# Notebook: a minibinder for a DUF4398 domain-containing protein

The target is a DUF4398 domain-containing protein from a Planctomycetota bacterium.

Target sequence: MRWSITGILLVTLMTSCQSMQESQSLIPLPETTPAQPFSDLVTRARSQALAATECFYLNKWQDLEEIAKVMSQTARFMERATGIPAARQQQVLAIAAEIVQESSKLSTLAKSHDEPATQQCLQRIQVKVRELHEKP

Starting design, the binder: SSDDLEELRELVEKIFQNDDEDEFQNKLDKYGRRYVRKVDADSPGSRRIREFFRALQRIYIFNDDDEERRREVKEHYKDYLASVQ

Structure prediction before any mutation:
């Protein structure tokens, strides 16, 4: 795969603050993807929340719509995730459902360029993403 | 501009004295977005302000511990002030 072995990697890593791992989180997973580790999905959701916030800061409304769709997918994949402690299973599912709902709202708000509502929606998403990782 | 930097300094100092995470995040996004858009030029100062807010966003999204978040925000802000003086 070109992403794992590119000459661009040497130069980009030396000169850019942008992480390739964060960029890869913006690419949708195939719907046939096997169950993923919960920790990987949380990391993915955090990277997506960061990218969404950056798009909002820069008025990249169409990019924000696309990220919202991928965030919804990430949250849906948490229903089948591996490695969720049994004590947290229902909590994680409830948080993931909230992220799906907020990501759907985010897509709609981005289409209408509703700045105050978009800010509030992103803030709720960020809180929920932090709660996914919350230590017992 | 020097007026924008002073407003940012005052905002961050209020946040350092405030324990309300929701108030901090609301002000960060409201004023941070305003500042990022206001300096919409390819100047080094414009890039530095964008990088500052990107780092704050990352701290806020990736760090789960309230005390570490505050400490990292304070340290990053001190680094930013040093870089623009």
């Amino acid at each position: 795969m070109r992403w794992s072995i590119t000459g661009i990697l040497l130069v980009t890593l030396m000169t850019s603050c942008q992480s390739m791992q964060e960029s890869q989180s913006l690419i949708p997973l195939p719907e046939t993807t096997p169950a993923q580790p919960f920790s990987d999905l949380v990391t993915r959701a955090r990277s997506q929340a960061l990218a969404a916030t950056e798009c909002f800061y820069l008025n990249k409304w169409q990019d924000l719509e696309e990220i919202a769709k991928v965030m919804s997918q990430t949250a849906r994949f948490m229903e089948r995730a591996t490695g969720i402690p049994a004590a947290r299973q229902q909590q994680v599912l409830a948080i993931a459902a909230e992220i799906v709902q907020e990501s759907s709202k985010l897509s709609t708000l981005a289409k209408s360029h509703d700045e105050p509502a978009t800010q509030q929606c992103l803030q709720r998403i960020q809180v929920k993403v932090r709660e996914l990782h919350e230590k017992p | 501009s020097s007026d924008d930097l002073e407003e940012l300094r005052e905002l961050v100092e209020k946040i350092f004295q405030n324990d309300d995470e929701d108030e901090f995040q609301n002000k960060l996004d409201k004023y941070g977005r305003r500042y990022v858009r206001k300096v919409d030029a390819d100047s080094p100062g414009s890039r530095r302000i964008r990088e500052f807010f990107r780092a704050l966003q990352r701290i806020y999204i990736f760090n789960d511990d309230d005390e570490e978040r505050r400490r990292e925000v304070k340290e990053h802000y001190k680094d930013y002030l040093a870089s623009v003086q």

Every structure and every change in binding described here is computed; nothing has been measured at the bench.

## Step 1: E21P

Against the target, the E21P variant is predicted to perform worse than the reference, which at this point is the starting design. Glu21 sits in the binder's helix 2 and has no steady contact with the target, and neither does the proline that replaces it. The contacts therefore don't account for the drop. A likely reason lies within the binder: proline fits poorly into most helical positions, so the substitution may disturb the helix that carries much of the interface. The reference keeps Glu21.

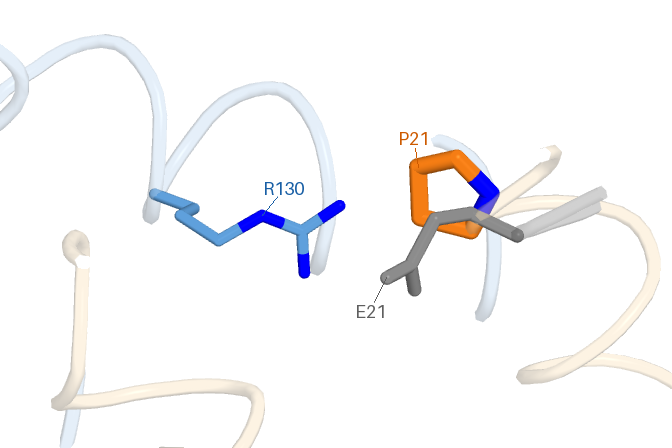
Close-up of E21P, with the old side chain in gray, the new one in orange and the target's Arg130 in blue. Each close-up shows one of several predicted models, with close polar atoms joined by dashes; the discussion ignores those that don't recur across predictions.

## Step 2: R37E

In the R37E variant, the predicted bond with the target is far weaker than in the reference. Binder Arg37, also in helix 2, lies against the target's Asn59 and forms a salt bridge with the target's Glu115. With glutamate there, the model no longer settles on a dependable placement for the binder, so no new contacts can be read. The probable cause is charge: the substitution puts a negative side chain where the old one faced a negative target residue, turning attraction into repulsion. Arg37 stays.

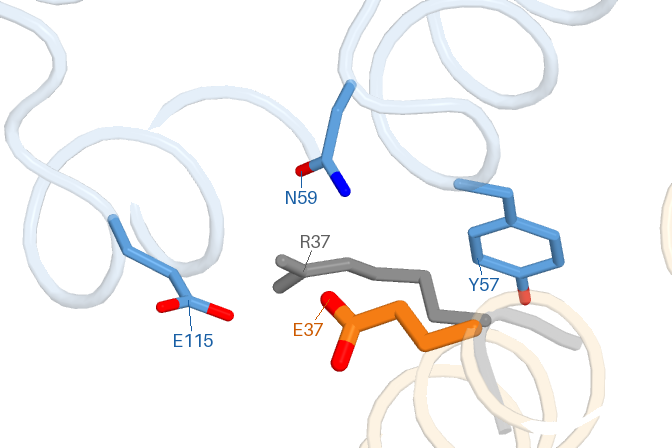
Close-up of R37E with the target's Tyr57, Asn59 and Glu115.

## Step 3: Q25A

I'd call Q25A a clear loser for predicted binding to the target, far behind the reference. Binder Gln25, in helix 2, rests on the target's Gln123 and hydrogen-bonds to its Gln126. Alanine is small and its side chain cannot hydrogen-bond, so it can offer neither the reach nor the polar partner this glutamine-rich stretch of the target seems to favor. The variant's computed placement is too uncertain to show what replaces those contacts. Gln25 remains in the reference.

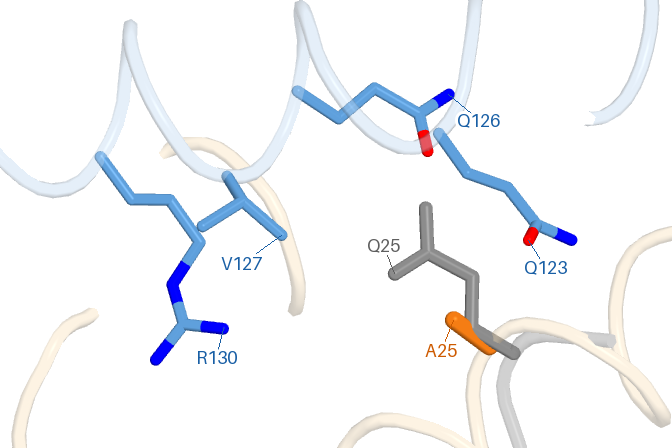
Close-up of Q25A with the target's Gln123, Gln126, Val127 and Arg130.

## Step 4: R37A

Within the binder, the R37A change is not expected to alter its affinity for the target noticeably: it ranks about level with the reference. Arg37's packing on the target's Asn59 and its salt bridge with Glu115 both disappear, and Ala37 makes no steady contact of its own. Losing those contacts seems to cost little here. Set beside R37E, this suggests that an opposing charge does more harm at position 37 than an absent one. A tie changes nothing, so Arg37 is retained.

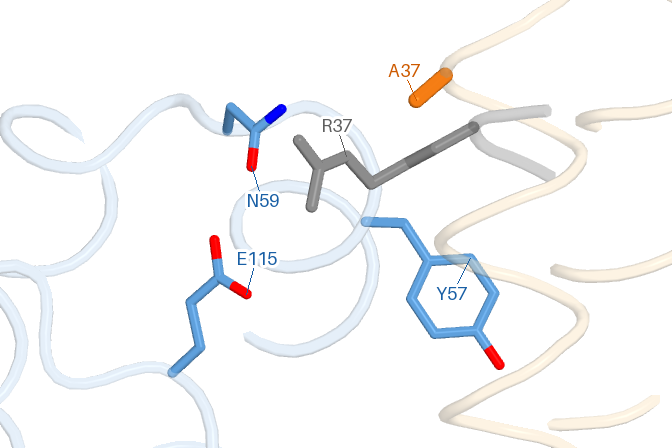
Close-up of R37A with the target's Tyr57, Asn59 and Glu115.

## Step 5: I61D

Against the target, the I61D variant is predicted to perform far worse than the reference. Binder Ile61, in helix 3, nestles against the target's Arg46, Ala49, Leu50 and Gln126. Ala49 and Leu50 give this spot a greasy character that suits isoleucine. Aspartate is charged and shorter, and burying it beside such residues is probably costly. The model finds no reliable placement for the variant, so its contacts cannot be compared. The reference keeps Ile61.

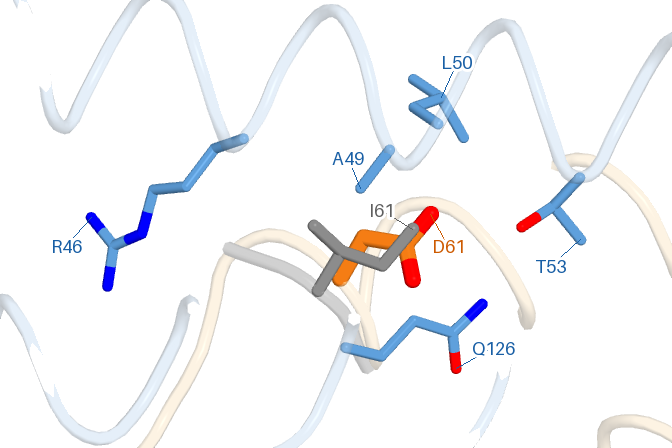
Close-up of I61D, the variant laid onto the earlier design's pose, with the target's Arg46, Ala49, Leu50, Thr53 and Gln126.

## Step 6: R33V

In the R33V variant, the bond with the target is modelled as weaker than in the reference. Binder Arg33, in helix 2, does several jobs at once: it hydrogen-bonds to the backbone of the target's Phe56 and to Asn59, packs on Phe56, Tyr57 and Glu115, and forms a salt bridge with Glu115. Val33 keeps only the packing on Tyr57. Elsewhere, binder Arg37 picks up a hydrogen bond to the backbone of Phe56, and binder Arg50 comes to rest on the target's Leu58. These gains don't appear to make up for the lost charge and polar bonds. Arg33 stays.

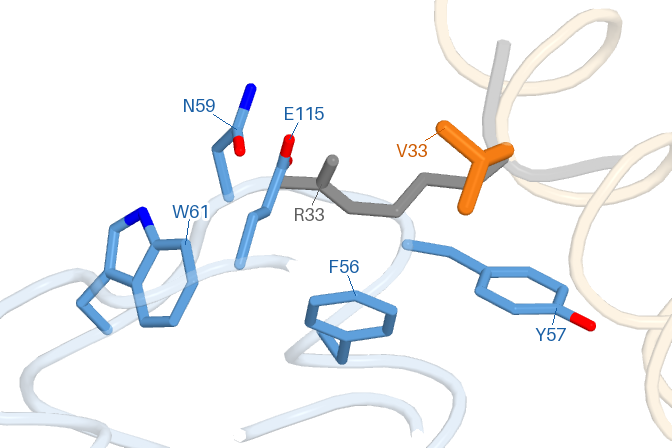
Close-up of R33V with the target's Phe56, Tyr57, Asn59, Trp61 and Glu115.

## Step 7: F62Q

I'd call F62Q a loser for predicted binding to the target, behind the reference. Binder Phe62, near the end of helix 3, packs on the target's Arg46, and its backbone hydrogen-bonds to the same residue. Gln62 still packs on Arg46, but the backbone bond is gone. Two contacts appear elsewhere: a salt bridge from binder Glu21 to the target's Arg130, and packing of binder Val36 on Leu58. Glutamine lacks the broad aromatic ring of phenylalanine, which may be part of the loss. Phe62 is kept.

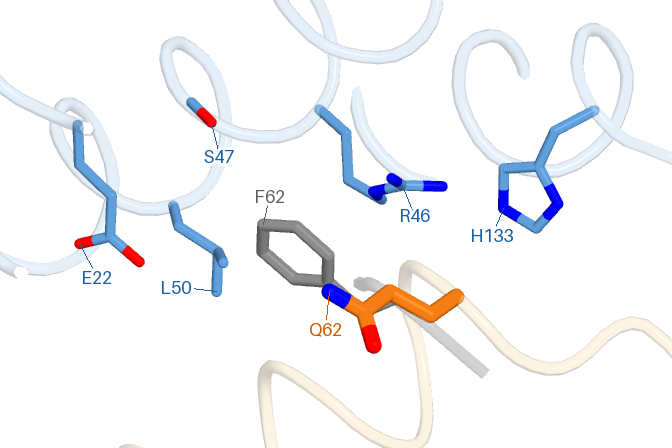
Close-up of F62Q with the target's Glu22, Arg46, Ser47, Leu50 and His133.

## Step 8: D29N

Within the binder, the D29N change is predicted to increase its affinity for the target over the reference. Asp29, in helix 2, hydrogen-bonds to the target's Tyr57 and Gln123 and packs on Gln119. Asn29 keeps Tyr57 and Gln119 but trades its bond to Gln123 for one to Gln126. Nearby, the backbone of binder Asp22 now bonds to Gln123, Gln25 reaches Arg130, and Asn26 switches from Gln123 to Gln119. A neutral amide probably suits this uncharged polar patch better than a full negative charge. D29N is carried forward into the reference.

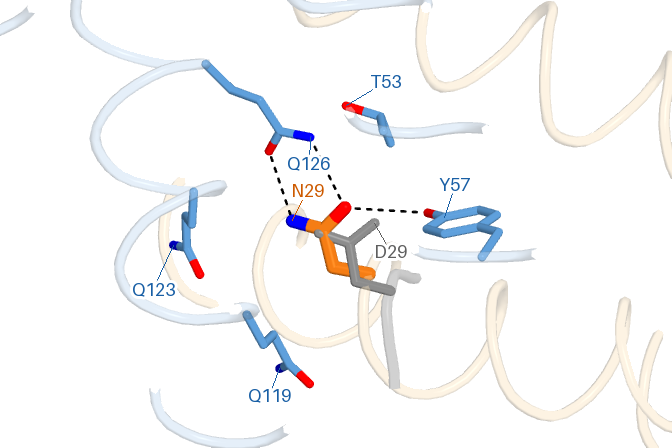
Close-up of D29N with the target's Thr53, Tyr57, Gln119, Gln123 and Gln126.

## Step 9: R33L

Against the target, the R33L variant is predicted to perform far worse than the reference, which now contains Asn29. Arg33 still holds its hydrogen bonds to Asn59 and the backbone of Phe56, its salt bridge with Glu115, and its packing on Phe56, Tyr57 and Glu115. Leucine can supply none of the charge or hydrogen bonding, and the model gives no trustworthy placement for the variant. As with valine, a purely greasy side chain appears ill suited to a site that includes Glu115. Arg33 remains.

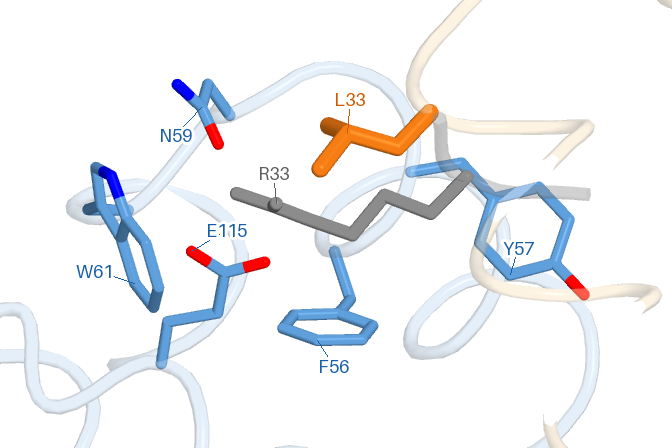
Close-up of R33L, the variant laid onto the earlier design's pose, with the target's Phe56, Tyr57, Asn59, Trp61 and Glu115.

## Step 10: V39L

In the V39L variant, the predicted bond with the target is stronger than in the reference. Residue 39 lies in a loop of the binder and has no steady contact with the target, either as valine or as leucine. The one recorded change is at binder Arg37, which now forms a salt bridge with the target's Glu115. Since R37A once held level without that bridge, it is doubtful that it explains the gain, and the contacts offer nothing firmer. V39L joins D29N in the reference.

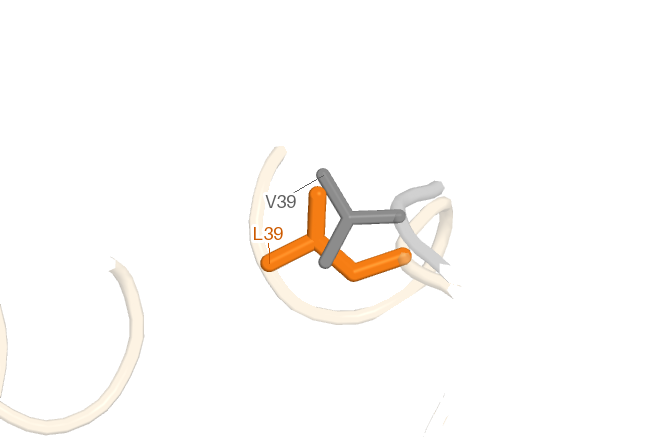
Close-up of V39L, where no target residue is close enough to be drawn.

## Step 11: Y60F

I'd call Y60F a loser for predicted binding to the target, compared with the reference. Binder Tyr60, in helix 3, hydrogen-bonds to the target's Arg130 through its backbone, and Phe60 keeps that bond. Binder Asp64 also gains packing on the target's Glu134. The only chemical difference is the tyrosine's hydroxyl group, whose loss may matter, though no listed contact shows how. Tyr60 stays.

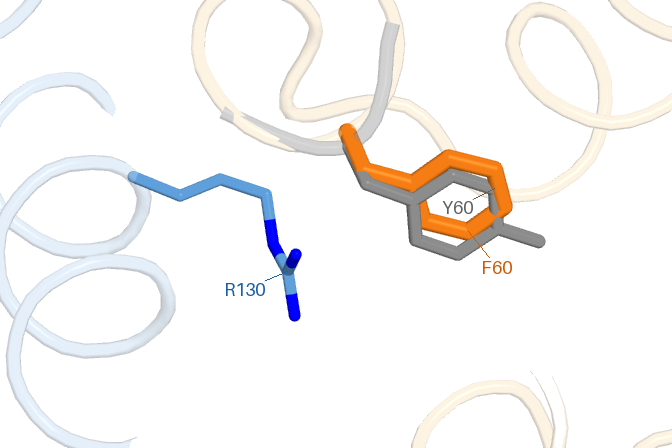
Close-up of Y60F with the target's Arg130.

## Step 12: R37M

Within the binder, the R37M change is predicted to decrease its affinity for the target relative to the reference. Met37 still packs on the target's Asn59, as Arg37 did, but it cannot form the salt bridge with Glu115. Binder Phe53 gains packing on Tyr57. The missing positive charge is a tempting explanation, yet alanine lacked it too and held level in an earlier reference, so the reason stays open. Arg37 is kept.

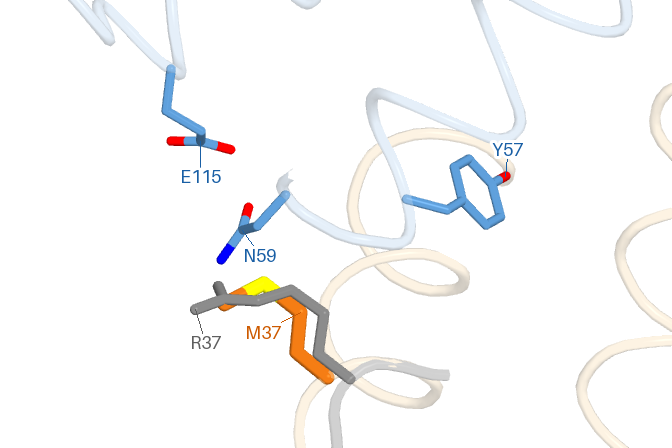
Close-up of R37M with the target's Tyr57, Asn59 and Glu115.

## Step 13: N63I

Against the target, the N63I variant is predicted to perform better than the reference. Residue 63 sits in the loop after helix 3, and both asparagine and isoleucine have only marginal contact with the target's Arg130. Other contacts actually drop out: the salt bridges from binder Arg37 to Glu115 and from binder Arg58 to Glu22, and the packing of Ile61 on Arg46. The contacts therefore don't explain the improvement. N63I is carried forward, alongside D29N and V39L.

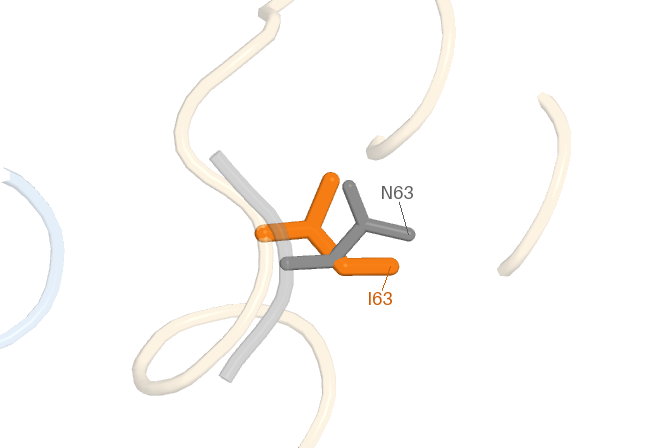
Close-up of N63I, where no target residue is close enough to be drawn.

## Step 14: Y60F

In the Y60F variant, tried again now that the reference contains Ile63, the bond with the target is predicted to be weaker than in the reference. The backbone hydrogen bond to the target's Arg130 again survives. Asn26 gains a hydrogen bond to Gln119, and Ile61 packs on Arg46 once more. Even with those additions the variant falls behind, which fits the idea that the tyrosine's polar hydroxyl is useful. Tyr60 stays.

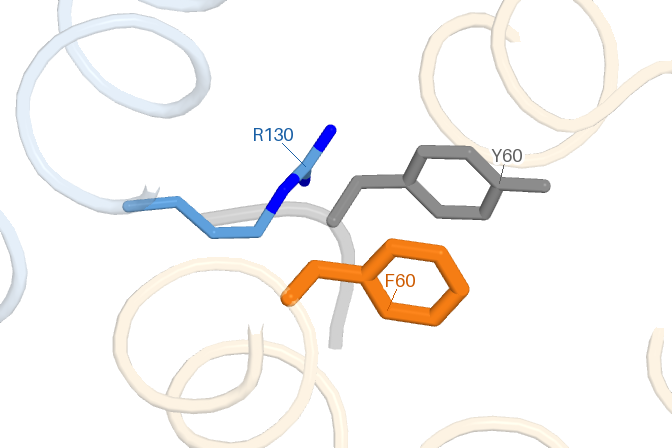
Close-up of Y60F, in the updated reference, with the target's Arg130.

## Step 15: I61L

I'd call I61L a heavy loser for predicted binding to the target, far behind the reference. Leu61 still packs on the target's Ala49, Leu50 and Gln126, and its backbone gains a hydrogen bond to Arg46. Binder Arg58 regains its salt bridge with Glu22. Against that, the backbone of Asn26 loses its bonds to Gln119 and Gln123, leaving a side-chain bond to Gln119, while Gln25 shifts its packing from Gln123 to Gln126. Leucine and isoleucine are equally greasy and equal in size but branch differently, so side-chain shape may matter here. Ile61 stays.

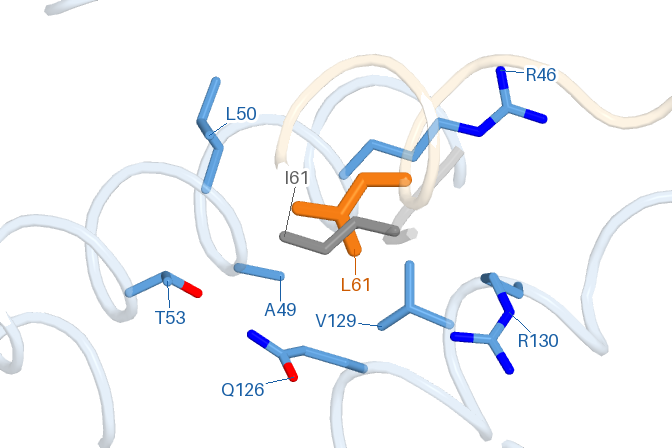
Close-up of I61L with the target's Arg46, Ala49, Leu50, Thr53, Gln126, Val129 and Arg130.

## Step 16: R37K

Within the binder, the R37K change is predicted to decrease its affinity for the target relative to the reference. Arg37 here packs on the target's Tyr57 and Asn59. Lys37 gives up that packing and forms a salt bridge with Glu115 instead. Asn26 gains a hydrogen bond to Gln119, and Ile61 packs on Arg46. A positive charge alone evidently doesn't match arginine in the model; its larger side chain may help it lie against Tyr57 and Asn59. Arg37 is retained.

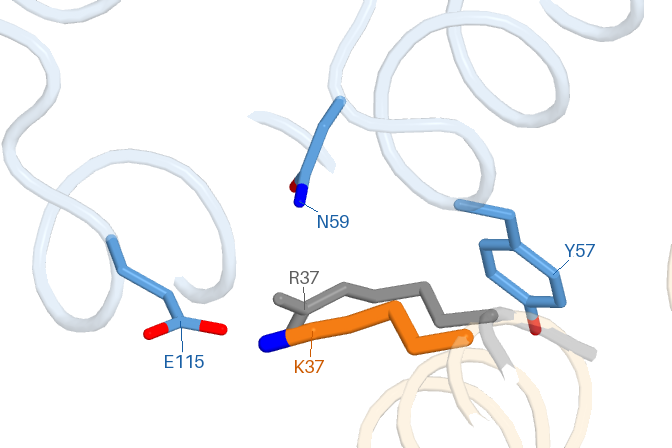
Close-up of R37K with the target's Tyr57, Asn59 and Glu115.

## Step 17: D64N

Against the target, the D64N variant is predicted to perform far worse than the reference. Binder Asp64, in the loop after helix 3, forms a salt bridge with the target's Arg130, hydrogen-bonds to His133 and packs on both. Asn64 packs on Arg130 and Lys135 but loses the salt bridge and the bond to His133. Gln57 gains hydrogen bonds to Tyr57 and Gln126 while losing its packing on Tyr57; Arg58 regains its bridge to Glu22, and Arg54 no longer packs on Glu54. Removing a negative charge beside a positive arginine is the likeliest cause. Asp64 stays.

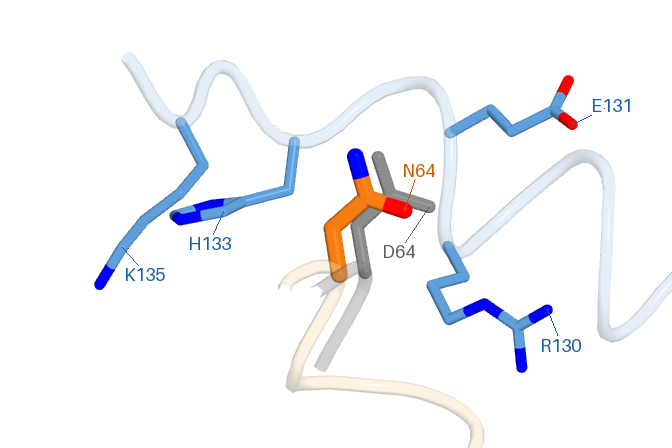
Close-up of D64N with the target's Arg130, Glu131, His133 and Lys135.

## The resulting design

The overall best design carries D29N, V39L and N63I, and is predicted to bind far better than the starting design.

Final design, the binder: SSDDLEELRELVEKIFQNDDEDEFQNKLNKYGRRYVRKLDADSPGSRRIREFFRALQRIYIFIDDDEERRREVKEHYKDYLASVQ

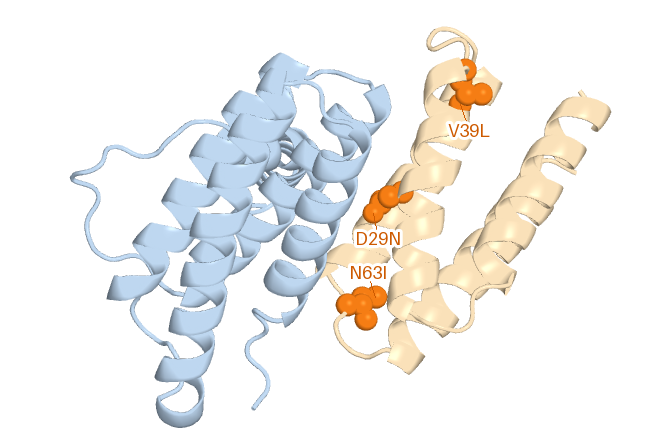
The whole final complex, with the target in pale blue, the binder in pale orange and the side chains that differ from the start as orange spheres.

## What this target wants from a binder

The predictions favor a binder whose helices 2 and 3 carry most of the interface. At position 33, they favor arginine, which meets the target's Glu115, Asn59 and Phe56 together; valine and leucine both fall short. Position 37 is subtler: arginine is never beaten, alanine ties, methionine and lysine slip, and glutamate, which faces Glu115 with a like charge, does worst.

Against the target's Gln119, Gln123 and Gln126, uncharged polar side chains look best: glutamine at 25, where alanine fails, and asparagine rather than aspartate at 29. Position 61 calls for a greasy side chain against Ala49 and Leu50, and for isoleucine in particular, since even leucine loses heavily. Phenylalanine is preferred to glutamine at 62, and tyrosine to phenylalanine at 60 in both references tested. Near the target's Arg130, position 64 should keep its negative charge.

Contacts are not the whole story. Leucine at 39 and isoleucine at 63 each help in the predictions without a clear interface reason, and proline at 21 hurts without touching the target. The things to avoid are a negative charge facing Glu115, a charge against the greasy patch, and proline in helix 2 at position 21.